# Mutations in a nanobody designed against a molybdopterin synthase subunit

A methionine on a β-strand marks the site studied here, offering a flexible, nonpolar side chain between two acidic neighbors. It belongs to the target, the molybdopterin synthase sulfur carrier subunit from Alphaproteobacteria.

Target sequence: MTKLLFFGRTRDAAGCGEMDCEIPAAIESVADLRAWIASRDPALGAVLAARDIRVAADQCICVNEGASIRGASEIAFMPPLSGG

Starting nanobody sequence: QVQLQESGGGLVQAGGSLRLSCTTSGRISGINQLSWFRQAPGEEREFVGAINDFMRVRYYADSVKGRFTISRDNAKNTFYLQMNSLKTEDTAVYYCAASESPRLGRDEEHFAYWGQGTQVTVSS

Structure prediction before any mutation:
């Protein structure tokens, strides 16, 4: 189980600030995770796909879409907090 | 058609634990989300938590997060609510509910199928 955390407008789109998710084993990267979420919840996926939404795995900002999320205990989706 | 039956309710002291069961039957292959709701006397029915098999997620109301855990046994077609660290404000009739929608939902209108309810009473 991996904890998904949603902040700002991603929280509004998810309907809650956190979920416990059993991410399929085939999902390895940030890009894979975004695509999988979008395939299951197109409305949430569209919000998470915005270019200013950043991803952190275990409190480490993922610097690109190829970054691995395997083994993470938490994955956070975050809009910009300052200035925009 | 889907039928839901809750069991496991009863009287428990504050700080105690209780496990509720919801057995599902009928045309259950189309069910994507199962949820627990509760209703205290004189109050509206409120969301407790859910499991959504399509998104592979579980999520909870803030009032029970960290204390209640949802799990499922597909072999028994049974859905559980493990309630720990119970408080007197957890006293309510607990209902299980089911939705064919793959989307996440917390509102009563999201769920087409409901059980009859099981009473949980937490004494001080």
């Amino acid at each position: 189980m991996t904890k998904l955390l949603f902040f700002g407008r991603t929280r509004d789109a998810a309907g809650c600030g956190e979920m416990d998710c059993e991410i399929p084993a085939a999902i390895e990267s940030v890009a894979d995770l975004r695509a999988w979420i979008a395939s299951r919840d197109p409305a949430l996926g569209a919000v998470l796909a915005a270019r200013d939404i950043r991803v952190a795995a275990d409190q480490c900002i993922c610097v690109n879409e190829g970054a691995s999320i395997r083994g993470a205990s938490e994955i956070a989706f975050m809009p910009p907090l300052s200035g925009g | 058609q889907v039928q839901l039956q809750e069991s496991g309710g009863g009287l428990v002291q504050a700080g105690g634990s209780l496990r509720l069961s919801c057995t599902t039957s009928g045309r259950i292959s189309g069910i994507n989300q199962l949820s627990w709701f509760r209703q205290a006397p004189g109050e509206e029915r409120e969301f407790v938590g859910a499991i959504n098999d399509f998104m592979r997620v579980r999520y909870y109301a803030d009032s029970v997060k960290g204390r209640f855990t949802i799990s499922r046994d597909n072999a028994k077609n049974t859905f559980y609510l493990q309630m720990n660290s119970l408080k007197t404000e957890d006293t309510a009739v607990y209902y299980c509910a089911a939705s064919e929608s793959p989307r996440l939902g917390r509102d009563e209108e999201h769920f087409a199928y409901w059980g009859q309810g099981t009473q949980v009473t937490v004494s001080s």

All structures and effects on binding are computed, so they are plausible estimates rather than measurements.

In the starting complex, this methionine, target M19, touches nanobody V57, Y59 and L104. CDR2 runs alongside the same strand, with backbone hydrogen bonds joining nanobody R56 and R58 to target E22 and D20, while nanobody F54 and M55 rest against target R40. Each design is compared with the parent sequence, the best one up to that point. All mutations are in the nanobody, and numbering is sequential along each chain.

## F54P/R58I

F54P/R58I is expected to reduce affinity. In the parent sequence, F54 lies against target R40, and R58 touches target M1 while pairing with the D20 backbone. The mutant has no reliable placement on the target. Proline may distort CDR2, but this design cannot separate the two mutations.

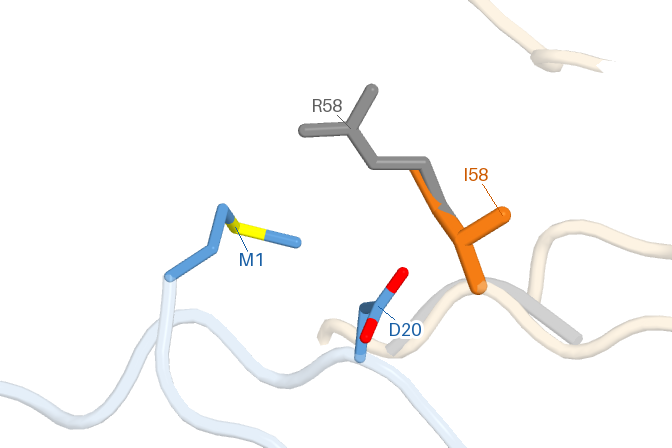
R58I beside target M1 and D20, with the old side chain in gray, the new one in orange and target residues in blue. The close-ups each come from a single predicted structure, whose polar contacts are dashed; the text goes by what most predictions agree on, which may be fewer bonds.

## F54G/R58I/L104V/H110V

F54G/R58I/L104V/H110V is expected to enhance affinity and becomes the parent sequence. G54 trades aromatic packing for a backbone hydrogen bond to target R40, and neighboring M55 gains contact with target I37. Glycine may let the loop settle closer to the helix, although no single mutation can be credited. I58 and V104 preserve their predecessors' contacts, and position 110 has no lasting contact in either form.

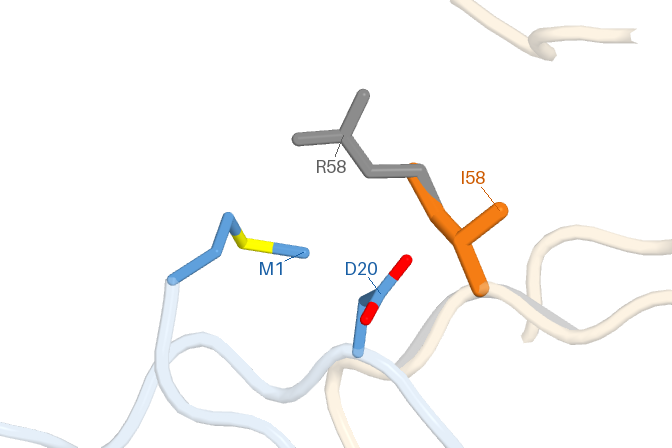
R58I with target M1 and D20.

## D53P/G54Y/I58N/R103Y

A large loss of affinity is predicted for D53P/G54Y/I58N/R103Y, and its binding mode is unresolved. Parent residues D53 and R103 only graze the target, whereas G54 and I58 form hydrogen bonds to target R40 and D20. A proline followed by a bulky tyrosine could reshape CDR2, though the other mutations may contribute.

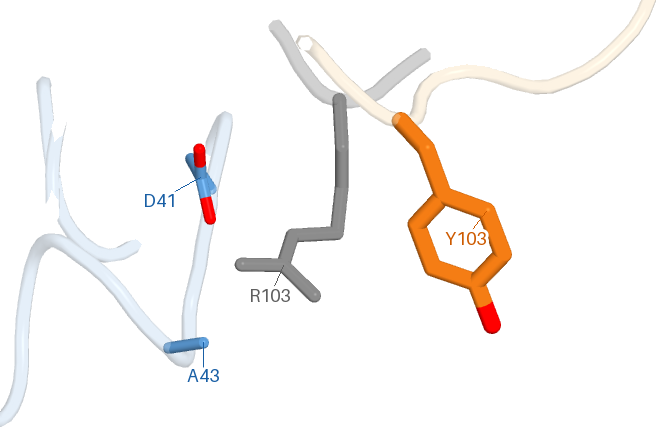
R103Y, overlaid on the parent pose, near target D41 and A43.

## R56L/I58L

R56L/I58L is expected to reduce affinity sharply. Besides pairing with the backbone of target E22, R56 forms a salt bridge with that residue and lies against target P24 and W36. Leucine lacks both the charge and the reach, which plausibly matters more than the conservative change at 58. No dependable complex is available to confirm this.

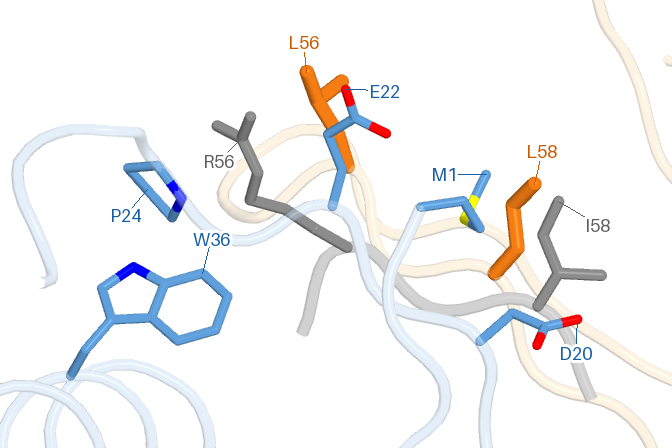
R56L/I58L among target M1, D20, E22, P24 and W36.

## I58R/F111Y

I58R/F111Y leaves predicted affinity essentially unchanged, so the parent sequence stays. Arginine, like isoleucine, touches target M1 and bonds to the D20 backbone, suggesting that position 58 works mainly through its main chain. Residue 111 makes no persistent contact. Two links disappear elsewhere without an evident net cost: nanobody G54 to target R40, and the salt bridge from nanobody D62 to target R11.

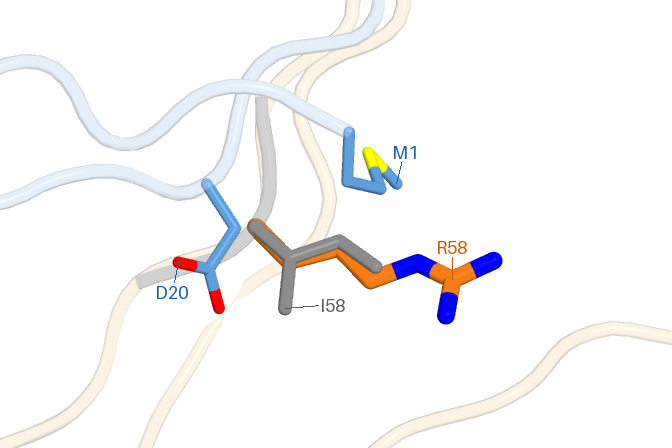
I58R next to target M1 and D20.

## G54D/M55I/V57R/V104F

With G54D/M55I/V57R/V104F, expected affinity falls steeply. In the parent sequence, V57 and V104 both touch target M19, M55 contacts target I37, R40 and D41, and G54 bonds to R40. The mutant cannot be placed with confidence, perhaps because a charged arginine and a large phenylalanine crowd the nonpolar patch around the target methionine.

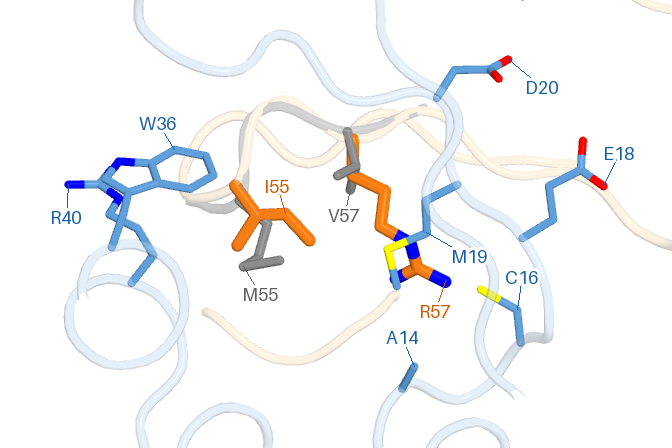
M55I and V57R, overlaid on the parent pose, with target residues including M19, D20, W36 and R40.

## I58Y/Y59N

I58Y/Y59N is expected to reduce affinity greatly and yields no trustworthy complex. The parent Y59 covers target C16 and M19, sulfur-containing residues that suit an aromatic partner. A small, polar asparagine would probably give up that packing, although the added bulk at 58, near target M1, could also interfere.

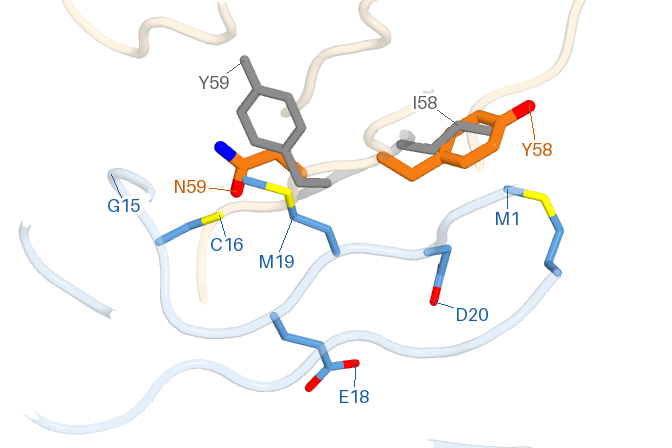
I58Y/Y59N, overlaid on the parent pose, with target residues including M1, C16, M19 and D20.

## V104D

V104D alone causes a large drop in predicted affinity. Valine lies against target M19, and with aspartate the binding mode becomes uncertain. The likely reason is the cost of stripping water from a carboxylate to set it against a hydrophobic side chain, a cost that neither valine nor the original leucine pays.

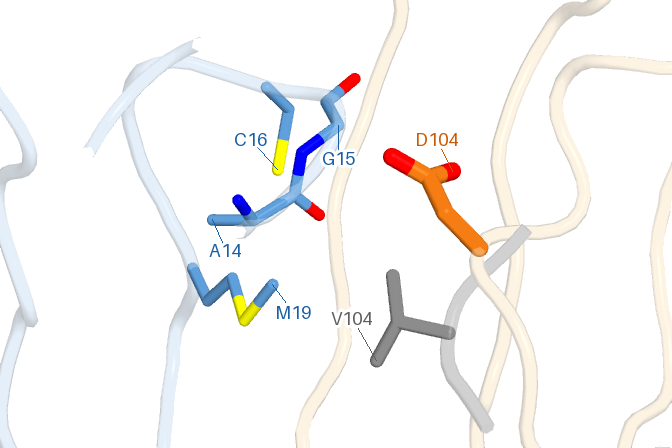
V104D, overlaid on the parent pose, near target A14, G15, C16 and M19.

## G54Q/M55W

Much weaker binding is expected from G54Q/M55W. The parent G54 bonds to target R40, while the flexible M55 fits against target I37, R40 and D41. Both replacements are larger and may hold CDR2 away from the helix, but the modelled complex is too uncertain to show new contacts.

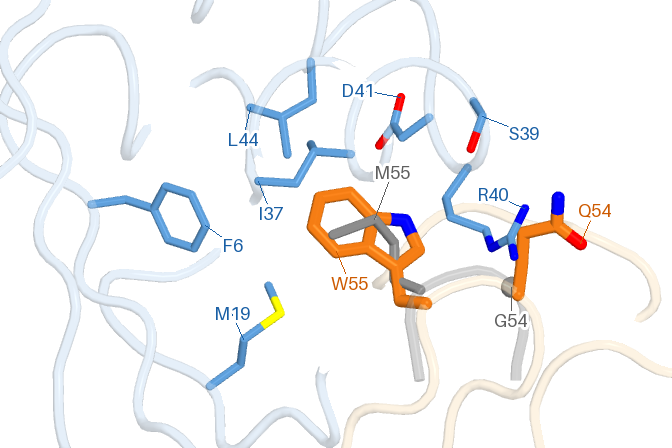
G54Q/M55W with target residues including I37, R40, D41 and L44.

## R56L/I58T

R56L/I58T is expected to reduce affinity severely, leaving no well-defined pose. Leucine at 56 has now fared poorly alongside two different residues at 58. This points to the loss of arginine's contacts with target E22, P24 and W36, though neither design isolates R56L.

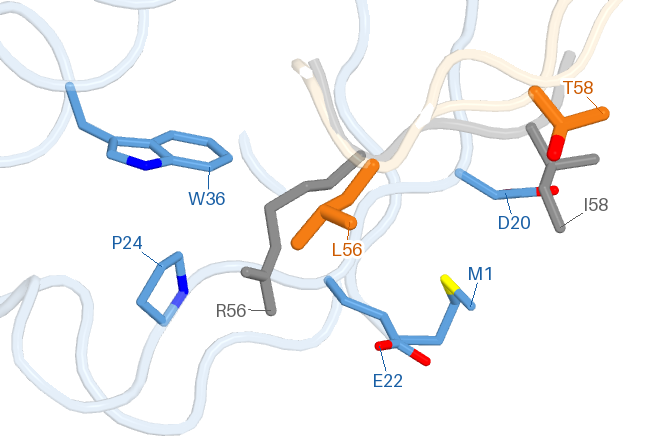
R56L/I58T among target M1, D20, E22, P24 and W36.

## R106T

R106T is expected to enhance affinity greatly and is carried forward. Arginine only brushes target G15 and C16, and threonine only brushes G15. The new packing appears elsewhere: nanobody V57 meets target D20, nanobody R103 meets target D41, and nanobody V104 meets target A14. Removing a long, charged side chain from the rim may allow both loops to seat more closely.

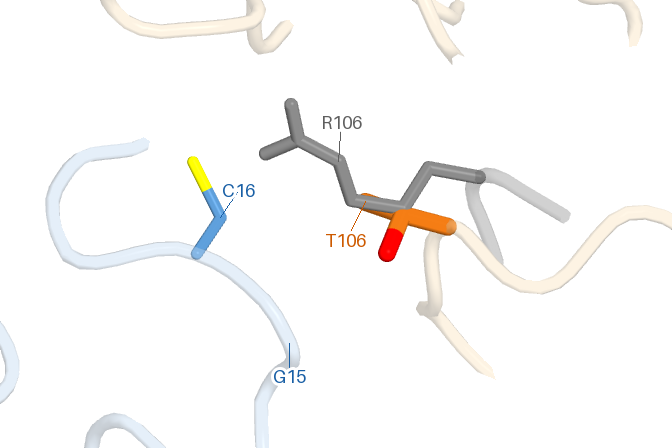
R106T beside target G15 and C16.

## G54P/R56E/Y59T/P102A

Predicted affinity is far lower for G54P/R56E/Y59T/P102A, which finds no convincing placement. R56E would put a negative charge beside target E22, Y59T removes the ring that covers target C16 and M19, and G54P constrains the backbone. Any of these could be responsible. P102 has only marginal contact with target R40 and D41.

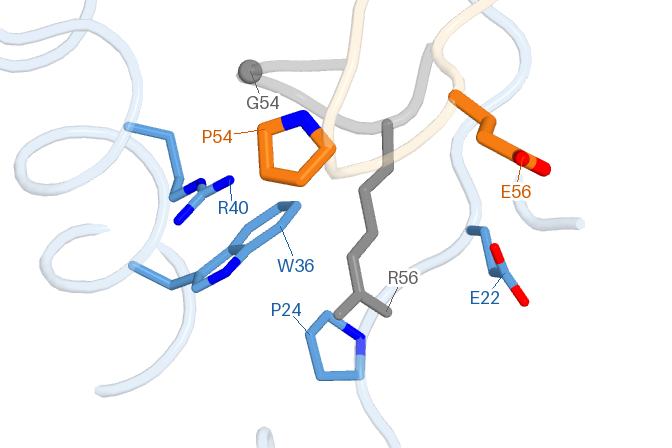
R56E and G54P, overlaid on the parent pose, near target E22, P24, W36 and R40.

## M55Y/R56Q/I58M/Y59F

M55Y/R56Q/I58M/Y59F is expected to reduce affinity by a wide margin. In the parent sequence, M55 reaches target L44 as well as I37, R40 and D41, a space that a rigid ring may fit poorly. Glutamine at 56 also removes the positive charge near target E22. With four mutations and no reliable structure, the cause remains open.

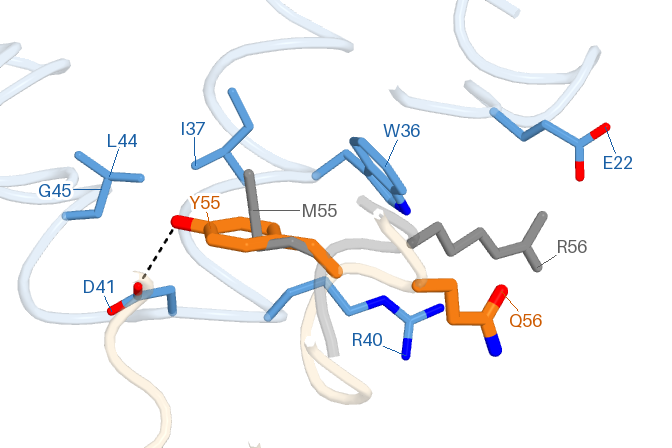
M55Y and R56Q with target residues including E22, W36, I37, R40 and L44.

## I28T/V57A

Lower affinity is expected for I28T/V57A. Alanine still touches target M19 and C21 but loses valine's contact with D20, so it probably fills the space along the strand less well. Nanobody T106 gains packing and a hydrogen bond with target G15, which evidently do not compensate. Residue 28, in CDR1, has no stable contact before or after.

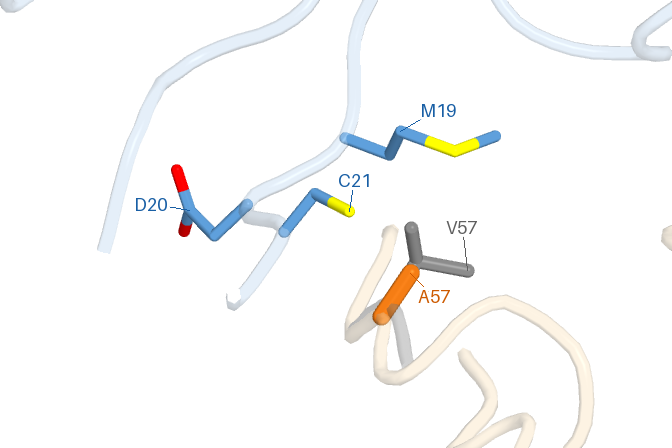
V57A against target M19, D20 and C21.

## I28T

On its own, I28T has no appreciable effect on predicted affinity and is not retained. Neither isoleucine nor threonine engages the target consistently. The loss in the preceding design is therefore best attributed to V57A.

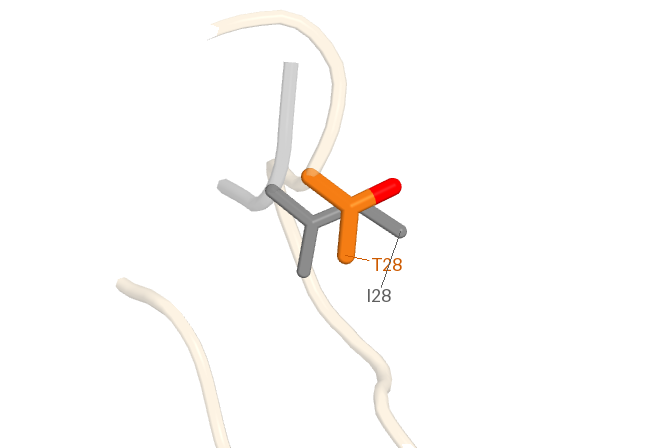
I28T, with no target residue close enough to be drawn.

## P102G/T106I

P102G/T106I is expected to enhance affinity, and both mutations enter the parent sequence. Their direct contacts do not explain the gain: before and after, residue 102 just skims target R40 and D41, and residue 106 skims target G15. Glycine may free CDR3 to adjust, but the effects of the two mutations are not separated.

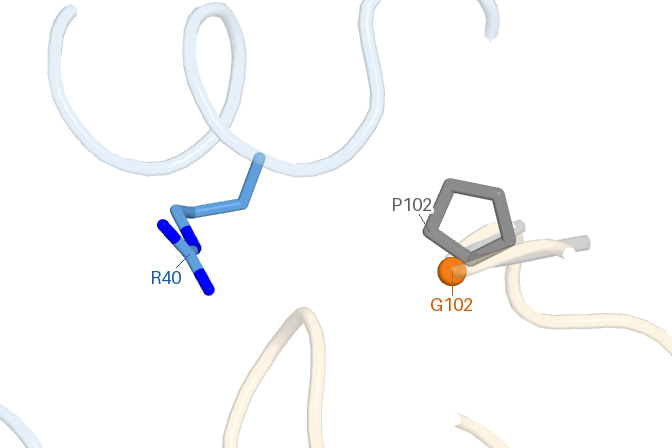
P102G near target R40.

## V57A/G102P

For V57A/G102P, the expected reduction in affinity is large. Alanine again loses target D20, and the restored proline makes no sustained contact. Target D41 also loses its packing with nanobody M55 and its hydrogen bond to the backbone of nanobody V104. Nanobody R56 gains a hydrogen bond and a salt bridge with target E22, without rescuing the design. A stiffer CDR3 may compound the cost of the smaller residue at 57.

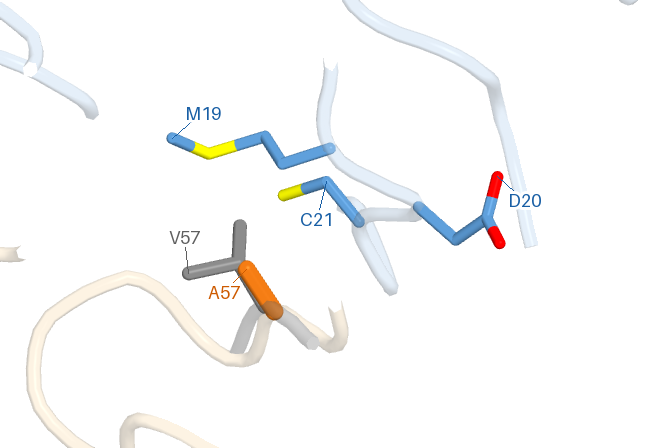
V57A beside target M19, D20 and C21.

## I28T in the G102/I106 background

Predicted affinity stays about level when I28T is made in this parent sequence, and the mutation is left out. Residue 28 still has no regular partner on the target. Nanobody R56 adds contact with target P24 and a hydrogen bond to the E22 backbone, with no apparent benefit.

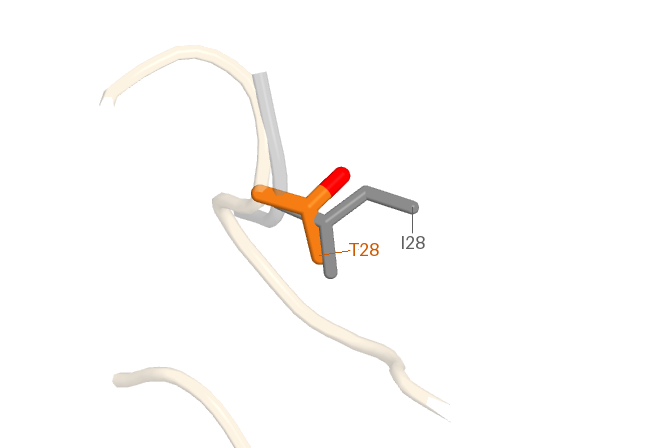
I28T, with no target residue near enough to show.

## The resulting nanobody

The best design is the one produced by P102G/T106I. It carries F54G/R58I/P102G/L104V/R106I/H110V relative to the start, is expected to have much higher affinity, and has a confidently modelled interface.

Final sequence: QVQLQESGGGLVQAGGSLRLSCTTSGRISGINQLSWFRQAPGEEREFVGAINDGMRVIYYADSVKGRFTISRDNAKNTFYLQMNSLKTEDTAVYYCAASESGRVGIDEEVFAYWGQGTQVTVSS

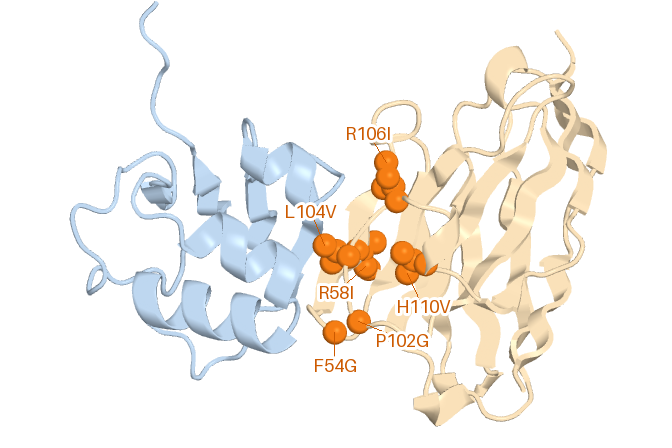
The whole final complex, with the target in pale blue, the nanobody in pale orange and side chains that differ from the start as orange spheres.

## What the target wants from a binder

The predictions favor a CDR2 that pairs with the target strand, using the backbones of positions 56 and 58 to bond to target E22 and D20. Position 58 accepts isoleucine or arginine. At 56, arginine offers a long side chain for target W36 and a charge complementary to E22. Every design replacing it fares much worse, although each also carries other mutations.

Around target M19, the favored nanobody residues are V57, aromatic Y59 and a modest aliphatic residue at 104. Toward the helix, they are G54 and a flexible M55 that reaches target I37 and L44. Framework D62 and K65 add salt bridges to target R11 and E18, though neither position is mutated here. At the CDR3 rim, the predictions prefer an uncharged residue shorter than arginine at 106, with G102 and I106 the best combination tried.

The clearest changes to avoid are aspartate at 104 and shrinking V57 to alanine. Proline at 54, aromatic rings at 55 and small polar residues at 59 also appear unfavorable, on the weaker evidence of combined mutations.